# Substitutions in a nanobody against ScmD

The target was the SynChlorMet cassette protein ScmD.

Target sequence: MIKSEDKPVRNEMLVLREEFDDWAILFDPDTGEGFGLNPVSVFVWKHLDGQNTMTEITKKVLAHFDETPENAHDEINEFVENLLKKGYAGYET

Starting nanobody, numbered sequentially along the chain: QVQLQESGGGLVQPGGSLRLSCAASGSLFRILMVGWYRQPPGKQREWVATIFRDDDTYYADSVKGRFAISRDNAKNTVYLQMNDLKPEDTAVYYCNAVVGPEQSWGQGTQVTVSS

The two are predicted to dock like this:
């Protein structure tokens, strides 16, 4: 379970493909798996750099986007936890 | 939801060629990614090739240099050109499209490579 002070880092072997309609695909060139990302998820992905805590990432999302749902904090955590389970993100030790 | 229809499968001798087609309902410009997958008899579905909206392409190692993925936006169709076919290429071939958070699969087309 991800903690508010954790600083996850994205797996740099994955390819982020930003598209013209503000969506993106997170693509694994070894397996062909593609994972669709909405604009908020793209923003979160870009901040998985080992320098931002989950709390800081959430605050940056809320500051950057004008209209976020009331449960944005939980949705961001769930998104990052899913990335961790898939091996698309991890922790620096 | 995007609907996909594969065609172009058939029986071919080793060393032969086939071109598969994946016709999409609606405009290909909204489709972020189209992939070809295959399911050999008695095995799990495996990735073959992918094309992105900007025509960038990726291939599984087993088909690299023999297969080419391309698209024709005017026909709303993605192609898989298969050359130098081998018995191990025998499978049902499926196309898959990603449109935002959604994915769509076609029904599949059989390719059989047999001497």
């Amino acid at each position: 379970m991800i903690k508010s002070e954790d600083k996850p880092v994205r797996n740099e072997m994955l390819v982020l493909r930003e598209e013209f309609d503000d969506w993106a695909i997170l693509f694994d060139p070894d397996t062909g798996e593609g994972f669709g990302l909405n604009p908020v998820s793209v923003f979160v992905w870009k901040h998985l750099d080992g320098q931002n805590t989950m709390t800081e990432i959430t605050k940056k999302v809320l500051a950057h986007f004008d209209e976020t749902p009331e449960n944005a904090h939980d949705e961001i955590n769930e998104f990052v936890e899913n990335l961790l389970k898939k091996g698309y993100a991890g922790y620096e030790t | 939801q995007v609907q996909l229809q594969e065609s172009g499968g058939g029986l071919v001798q080793p060393g032969g060629s086939l071109r598969l087609s994946c016709a999409a309902s609606g405009s290909l410009f909204r489709i972020l990614m189209v992939g070809w997958y295959r399911q050999p008899p008695g095995k799990q579905r495996e990735w073959v090739a992918t094309i992105f909206r900007d025509d960038d392409t990726y291939y599984a190692d087993s088909v690299k240099g023999r297969f080419a993925i391309s698209r024709d936006n005017a026909k709303n169709t993605v192609y898989l050109q298969m050359n130098d076919l081998k018995p191990e290429d025998t499978a049902v071939y499926y196309c898959n499209a990603v449109v935002g958070p959604e994915q769509s699969w076609g029904q599949g087309t059989q390719v059989t490579v047999s001497s």

None of these binders was made or assayed; all structures and binding effects are predictions.

## 1. M33E+D56W

When M33E+D56W was introduced into the starting design, predicted binding weakened. In the parent, M33 of CDR1 lay against target I25, F27 and G34, while D56 of CDR2 formed a salt bridge with target R17. The mutant could not be placed reliably. A carboxylate on a hydrophobic patch and the loss of an ion pair were both plausible costs, and the parent was kept.

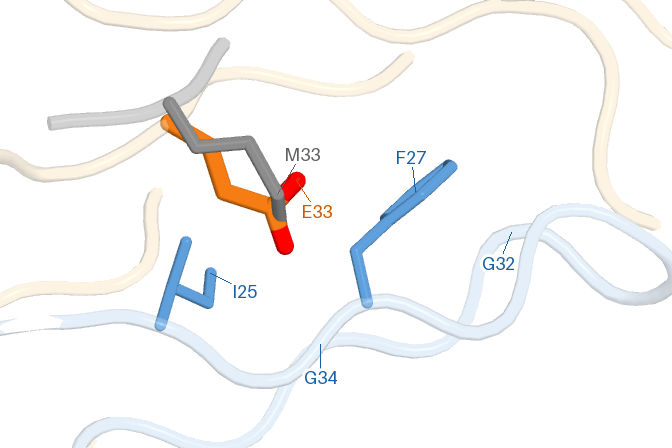
M33E beside target I25, F27, G32 and G34, with the old side chain gray, the new one orange and target residues blue. Throughout, dashed lines are the polar contacts of just the one model drawn; the text follows the consensus of the predictions, so the two can differ.

## 2. F52Y+D56N

Predicted binding after F52Y+D56N remained comparable, so the parent stayed. F52 in CDR2 had touched target R17, I25 and F27. In a shifted pose, the tyrosine left R17 and hydrogen-bonded to the backbone of target G32 and G34, while binder N56 found no stable partner. The new bonds may have offset the lost salt bridge, although several framework contacts also changed.

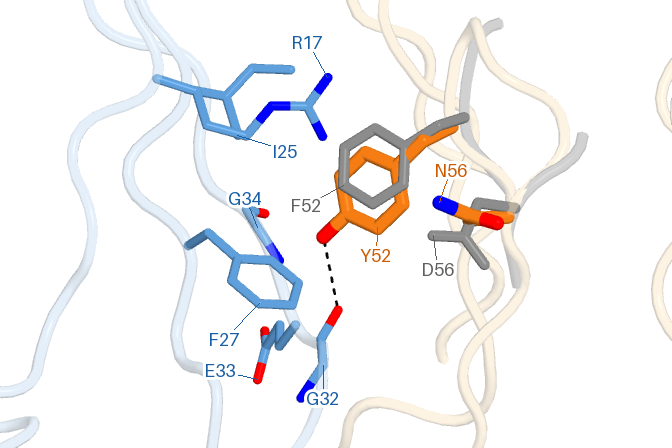
F52Y+D56N, with the old binder superposed on the new pose, near target R17, I25, F27 and G32 to G34.

## 3. D56E

With D56E in place, modelled binding stayed level. Glutamate preserved the salt bridge to target R17 without the aspartate's additional packing, suggesting that the length of this acid mattered little. It was not adopted.

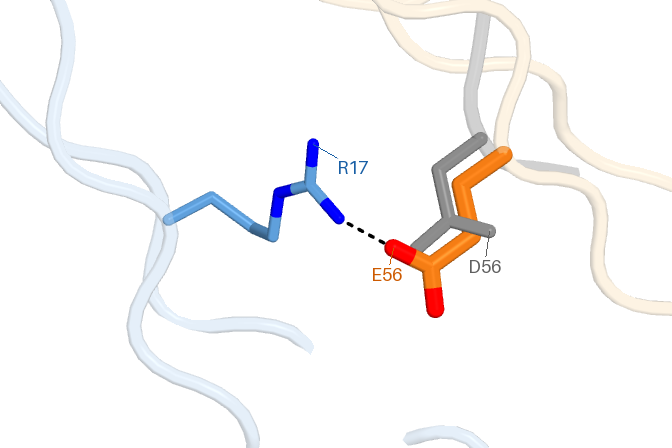
D56E beside target R17.

## 4. F52L

Following F52L, the target was predicted to be bound about as well as by the parent, which was retained. Leucine still met target R17 but no longer reached I25 or F27, so the ring's contacts with that pair appeared dispensable.

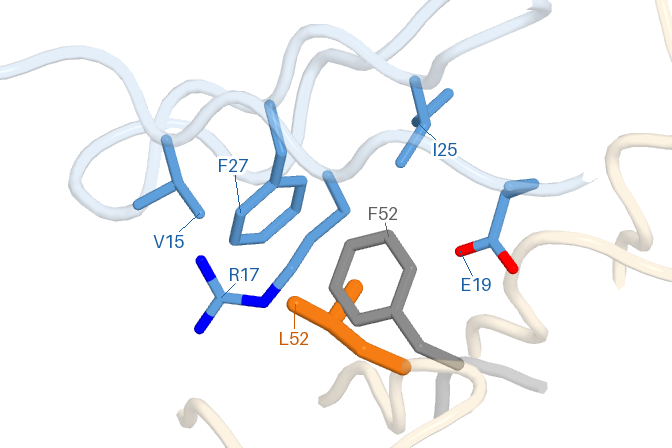
F52L with target V15, R17, E19, I25 and F27.

## 5. T50D

After T50D, predicted affinity was higher, and this mutant became the parent. The CDR2 threonine had rested on target F27, whereas aspartate lay against target G32. Binder M33 lost its contact with target G34, and binder R53 its salt bridge to target E19. These changes did not explain the gain.

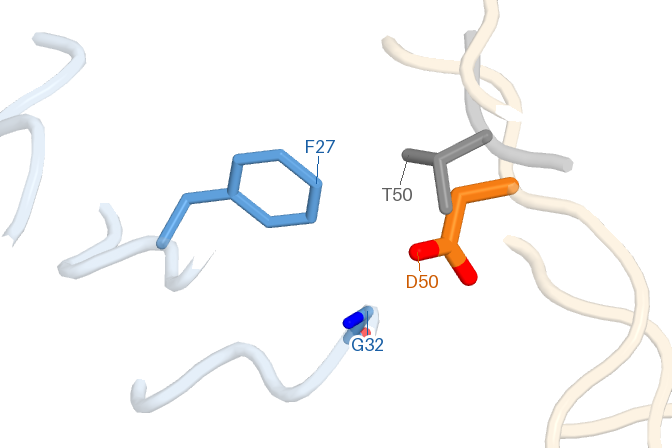
T50D near target F27 and G32.

## 6. L32F+P101D

The computed effect of L32F+P101D was to improve binding, and both substitutions were carried forward. In CDR1, F32 kept the leucine's contacts with target E19, F20 and I25 and added W23. In CDR3, D101 leaned on target W23 as proline had, and binder R53 regained its salt bridge to target E19. The larger ring plausibly fitted this aromatic surface better, although the pair's gain could not be assigned to either partner.

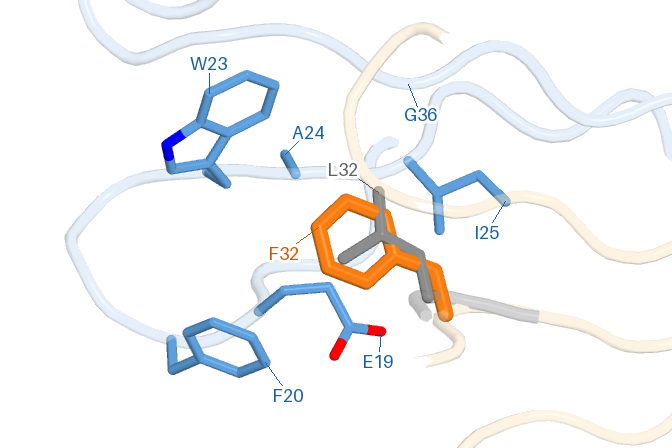
L32F among target E19, F20, W23 and I25.

## 7. G100Y

When G100Y was introduced, predicted binding improved, giving a new parent. The CDR3 glycine had only grazed target W23 and G36. Tyrosine settled against target F20 and W23 and hydrogen-bonded to D21, a natural match for two aromatic rings beside a carboxylate. This apparently outweighed the loss of binder M33's contact with target I25 and of binder Q103's hydrogen bond to the target G34 backbone.

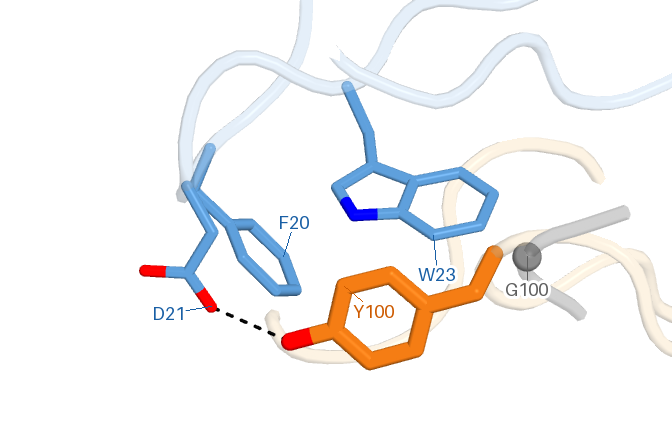
G100Y with target F20, D21 and W23.

## 8. R30Y+M33Y

Modelled binding after R30Y+M33Y deteriorated sharply, and the pair was dropped. In CDR1, R30 had lain against target F20, which Y30 merely brushed. Binder Y33 touched target I25 in place of the methionine's F27 and G34. A rigid ring may have fitted the target's strands less well than flexible methionine, but either substitution could have been responsible.

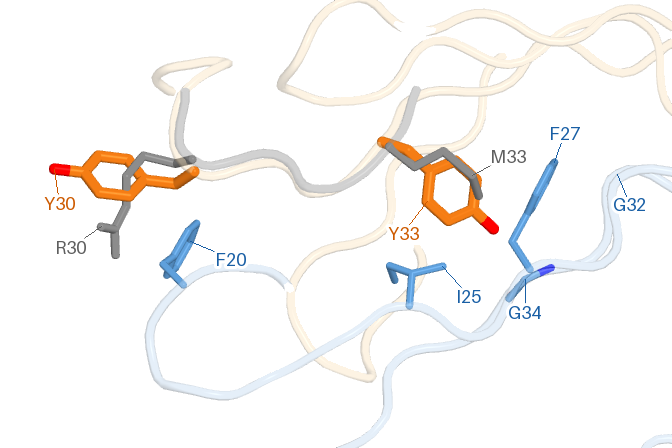
R30Y+M33Y near target F20, I25, F27, G32 and G34.

## 9. D50T+D55G

With D50T+D55G in place, predicted binding rose, and the mutant became the parent. This restored the original T50, which touched target F27, as D50 also did by this stage. Binder position 55 had no lasting contact in either form. Framework W47 gained target F27 and P29, and binder M33 exchanged F27 for I25.

Glycine may have eased the CDR2 turn, or shedding two negative charges may have suited an acidic target. Since position 50 had now changed in both directions in improving mutants, no fixed preference could be read there.

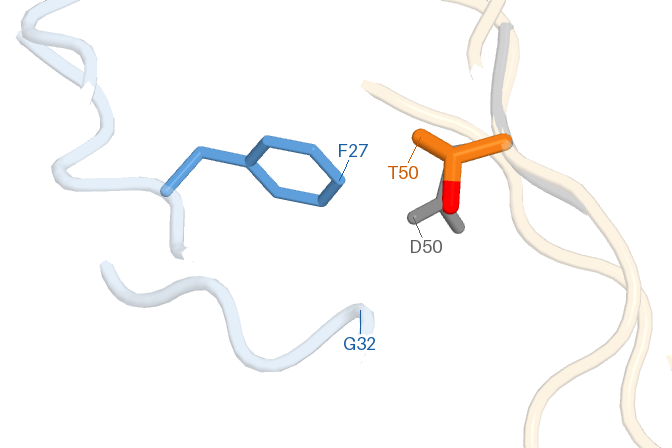
D50T beside target F27 and G32.

## 10. Y100L

Following Y100L, the target was expected to be bound less well, so tyrosine stayed. Leucine kept target W23 but lost F20 and the hydrogen bond to D21, and binder M33 and W47 also gave up contacts. Hydrophobicity alone seemed a poor replacement for the phenol's reach and hydroxyl.

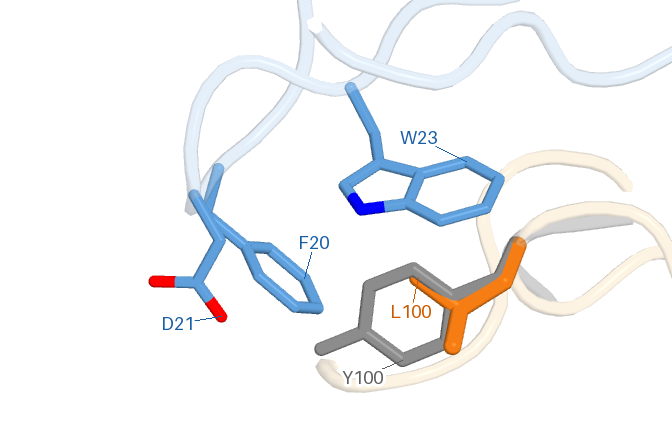
Y100L with target F20, D21 and W23.

## 11. D101L+E102I

After D101L+E102I, computed affinity was lower, and the parent was kept. Binder L101 retained the contact with target W23 and added G36, while position 102 held no stable contact before or after. Binder R30 came away from target F20. The contacts explained little; these CDR3 positions may simply have been exposed enough to favor polar side chains.

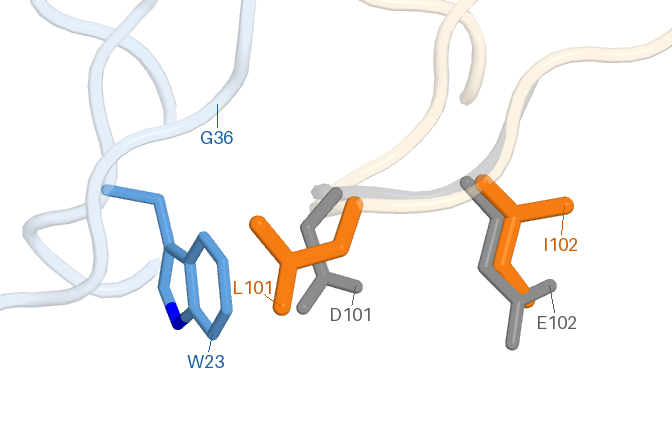
D101L+E102I near target W23 and G36.

## 12. Y100I

The predicted effect of Y100I was to reduce binding greatly, and it was discarded. Like leucine, isoleucine held target W23 but lost F20 and D21. In addition, binder R30 left target F20, and binder M33 and V98 both left target I25. Its β-branch may have disturbed CDR3, compounding the loss of the tyrosine.

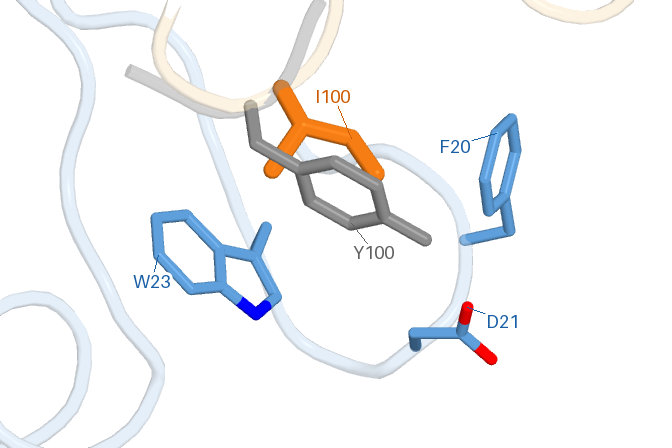
Y100I with target F20, D21 and W23.

## 13. F32I

When F32I was introduced, modelled binding weakened severely, so phenylalanine remained. Isoleucine reached target E19 and I25 but neither F20 nor W23, and binder R30 also lost F20. New contacts from binder M33 and W47 did not compensate. This single substitution supported the idea that position 32 needed a ring to engage the target's aromatic pair.

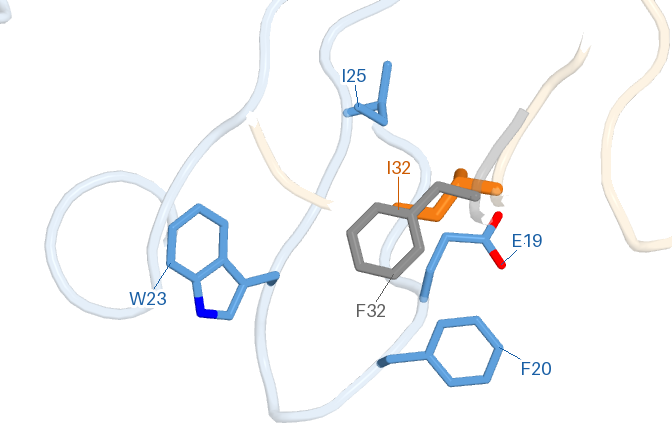
F32I among target E19, F20, W23 and I25.

## 14. F52L

Predicted binding after F52L, now made in the current parent, remained comparable. Leucine gave up the ring's packing against target R17, I25 and F27 and only skimmed V15 and R17. Binder M33 picked up target F27, perhaps compensating. Position 52 again looked tolerant, and the parent was unchanged.

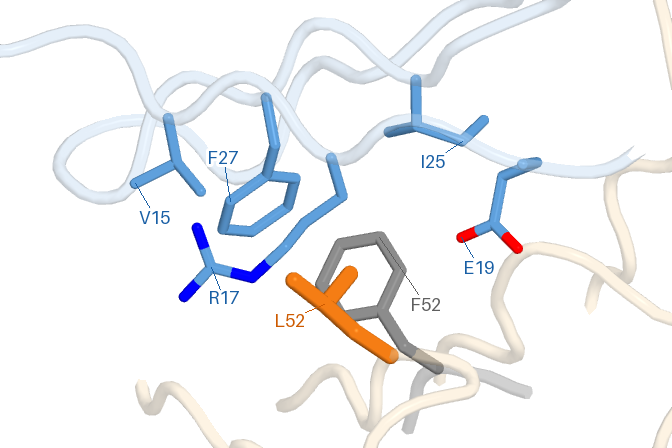
F52L beside target V15, R17, E19, I25 and F27.

## 15. T50R+R53S

With T50R+R53S in place, computed binding fell, and neither substitution was kept. Binder R50 maintained contact with target F27 and added a hydrogen bond to the G32 backbone. Binder S53 hydrogen-bonded to target E19, but lacked the arginine's salt bridge there and its packing against F20. That loss was a likely cost, though a penalty from the bulky R50 could not be excluded.

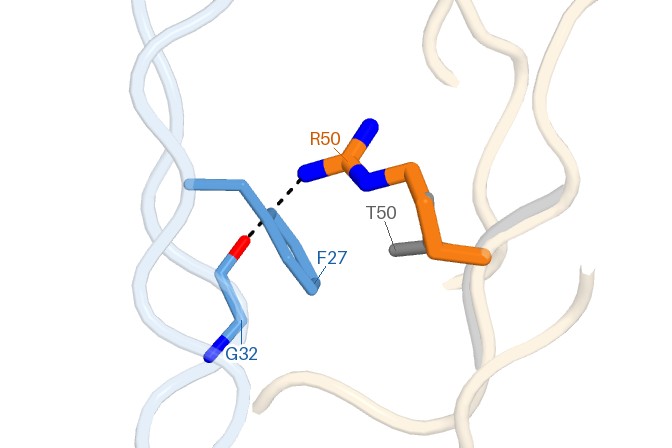
T50R near target F27 and G32.

## 16. R53Q+Y100E

Following R53Q+Y100E, the target was predicted to be bound far worse than by the parent, which stood. Binder Q53 still touched target F20 but lost the salt bridge to E19. Binder E100 kept target W23, lost F20 and brought a negative charge close to D21, probably turning a hydrogen bond into repulsion. A new salt bridge from binder R30 to target D21 did not rescue the pair.

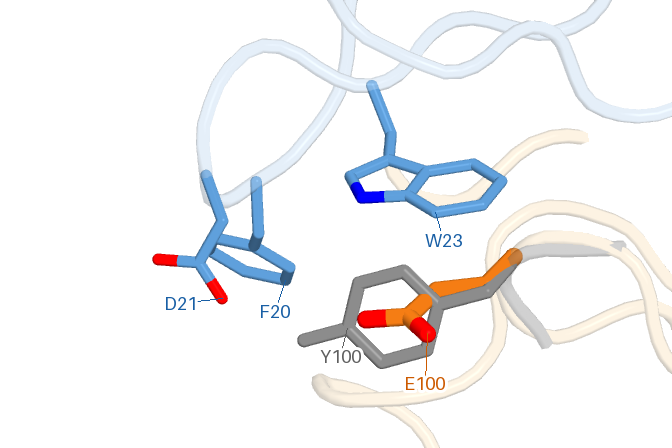
Y100E with target F20, D21 and W23.

## The final design and what ScmD favors

The best design was mutant 9, which carried L32F+D55G+G100Y+P101D relative to the start and was predicted to bind far better, with a confidently modelled interface.

Final sequence: QVQLQESGGGLVQPGGSLRLSCAASGSLFRIFMVGWYRQPPGKQREWVATIFRDGDTYYADSVKGRFAISRDNAKNTVYLQMNDLKPEDTAVYYCNAVVYDEQSWGQGTQVTVSS

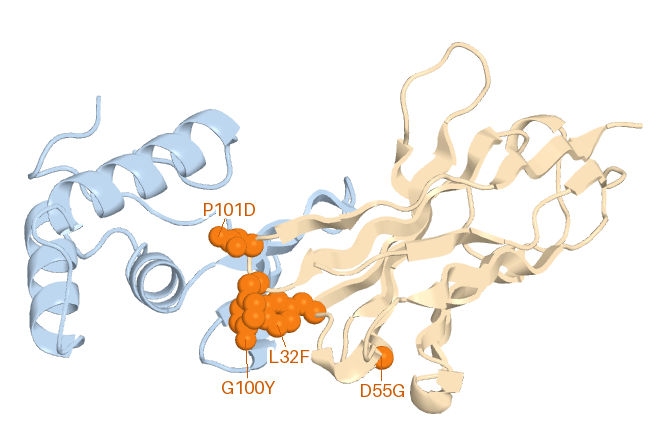
The final complex, with the target pale blue, the binder pale orange and side chains that differ from the start as orange spheres.

The predictions most clearly favored aromatic side chains against target F20 and W23: phenylalanine at binder position 32, and at 100 a tyrosine that also hydrogen-bonded to target D21. Around target I25 and F27, the favored design placed the largely nonpolar surface of binder M33, W47, T50, F52, Y58 and V98. It matched target E19 with binder R53, and target R17 with binder D54 and D56, while binder R30 lay against target F20.

Binder position 52 tolerated leucine and 56 tolerated glutamate, whereas G55 and D101 arrived in pairs and their separate worth remained unknown. The predictions argued against branched aliphatic replacements for the rings at 32 and 100. Less certainly, because the evidence came from double mutants, they also disfavored an acid facing target D21, glutamate or tyrosine at 33, loss of the arginine at 30 or 53, and hydrophobic replacement of the acids at 101 and 102.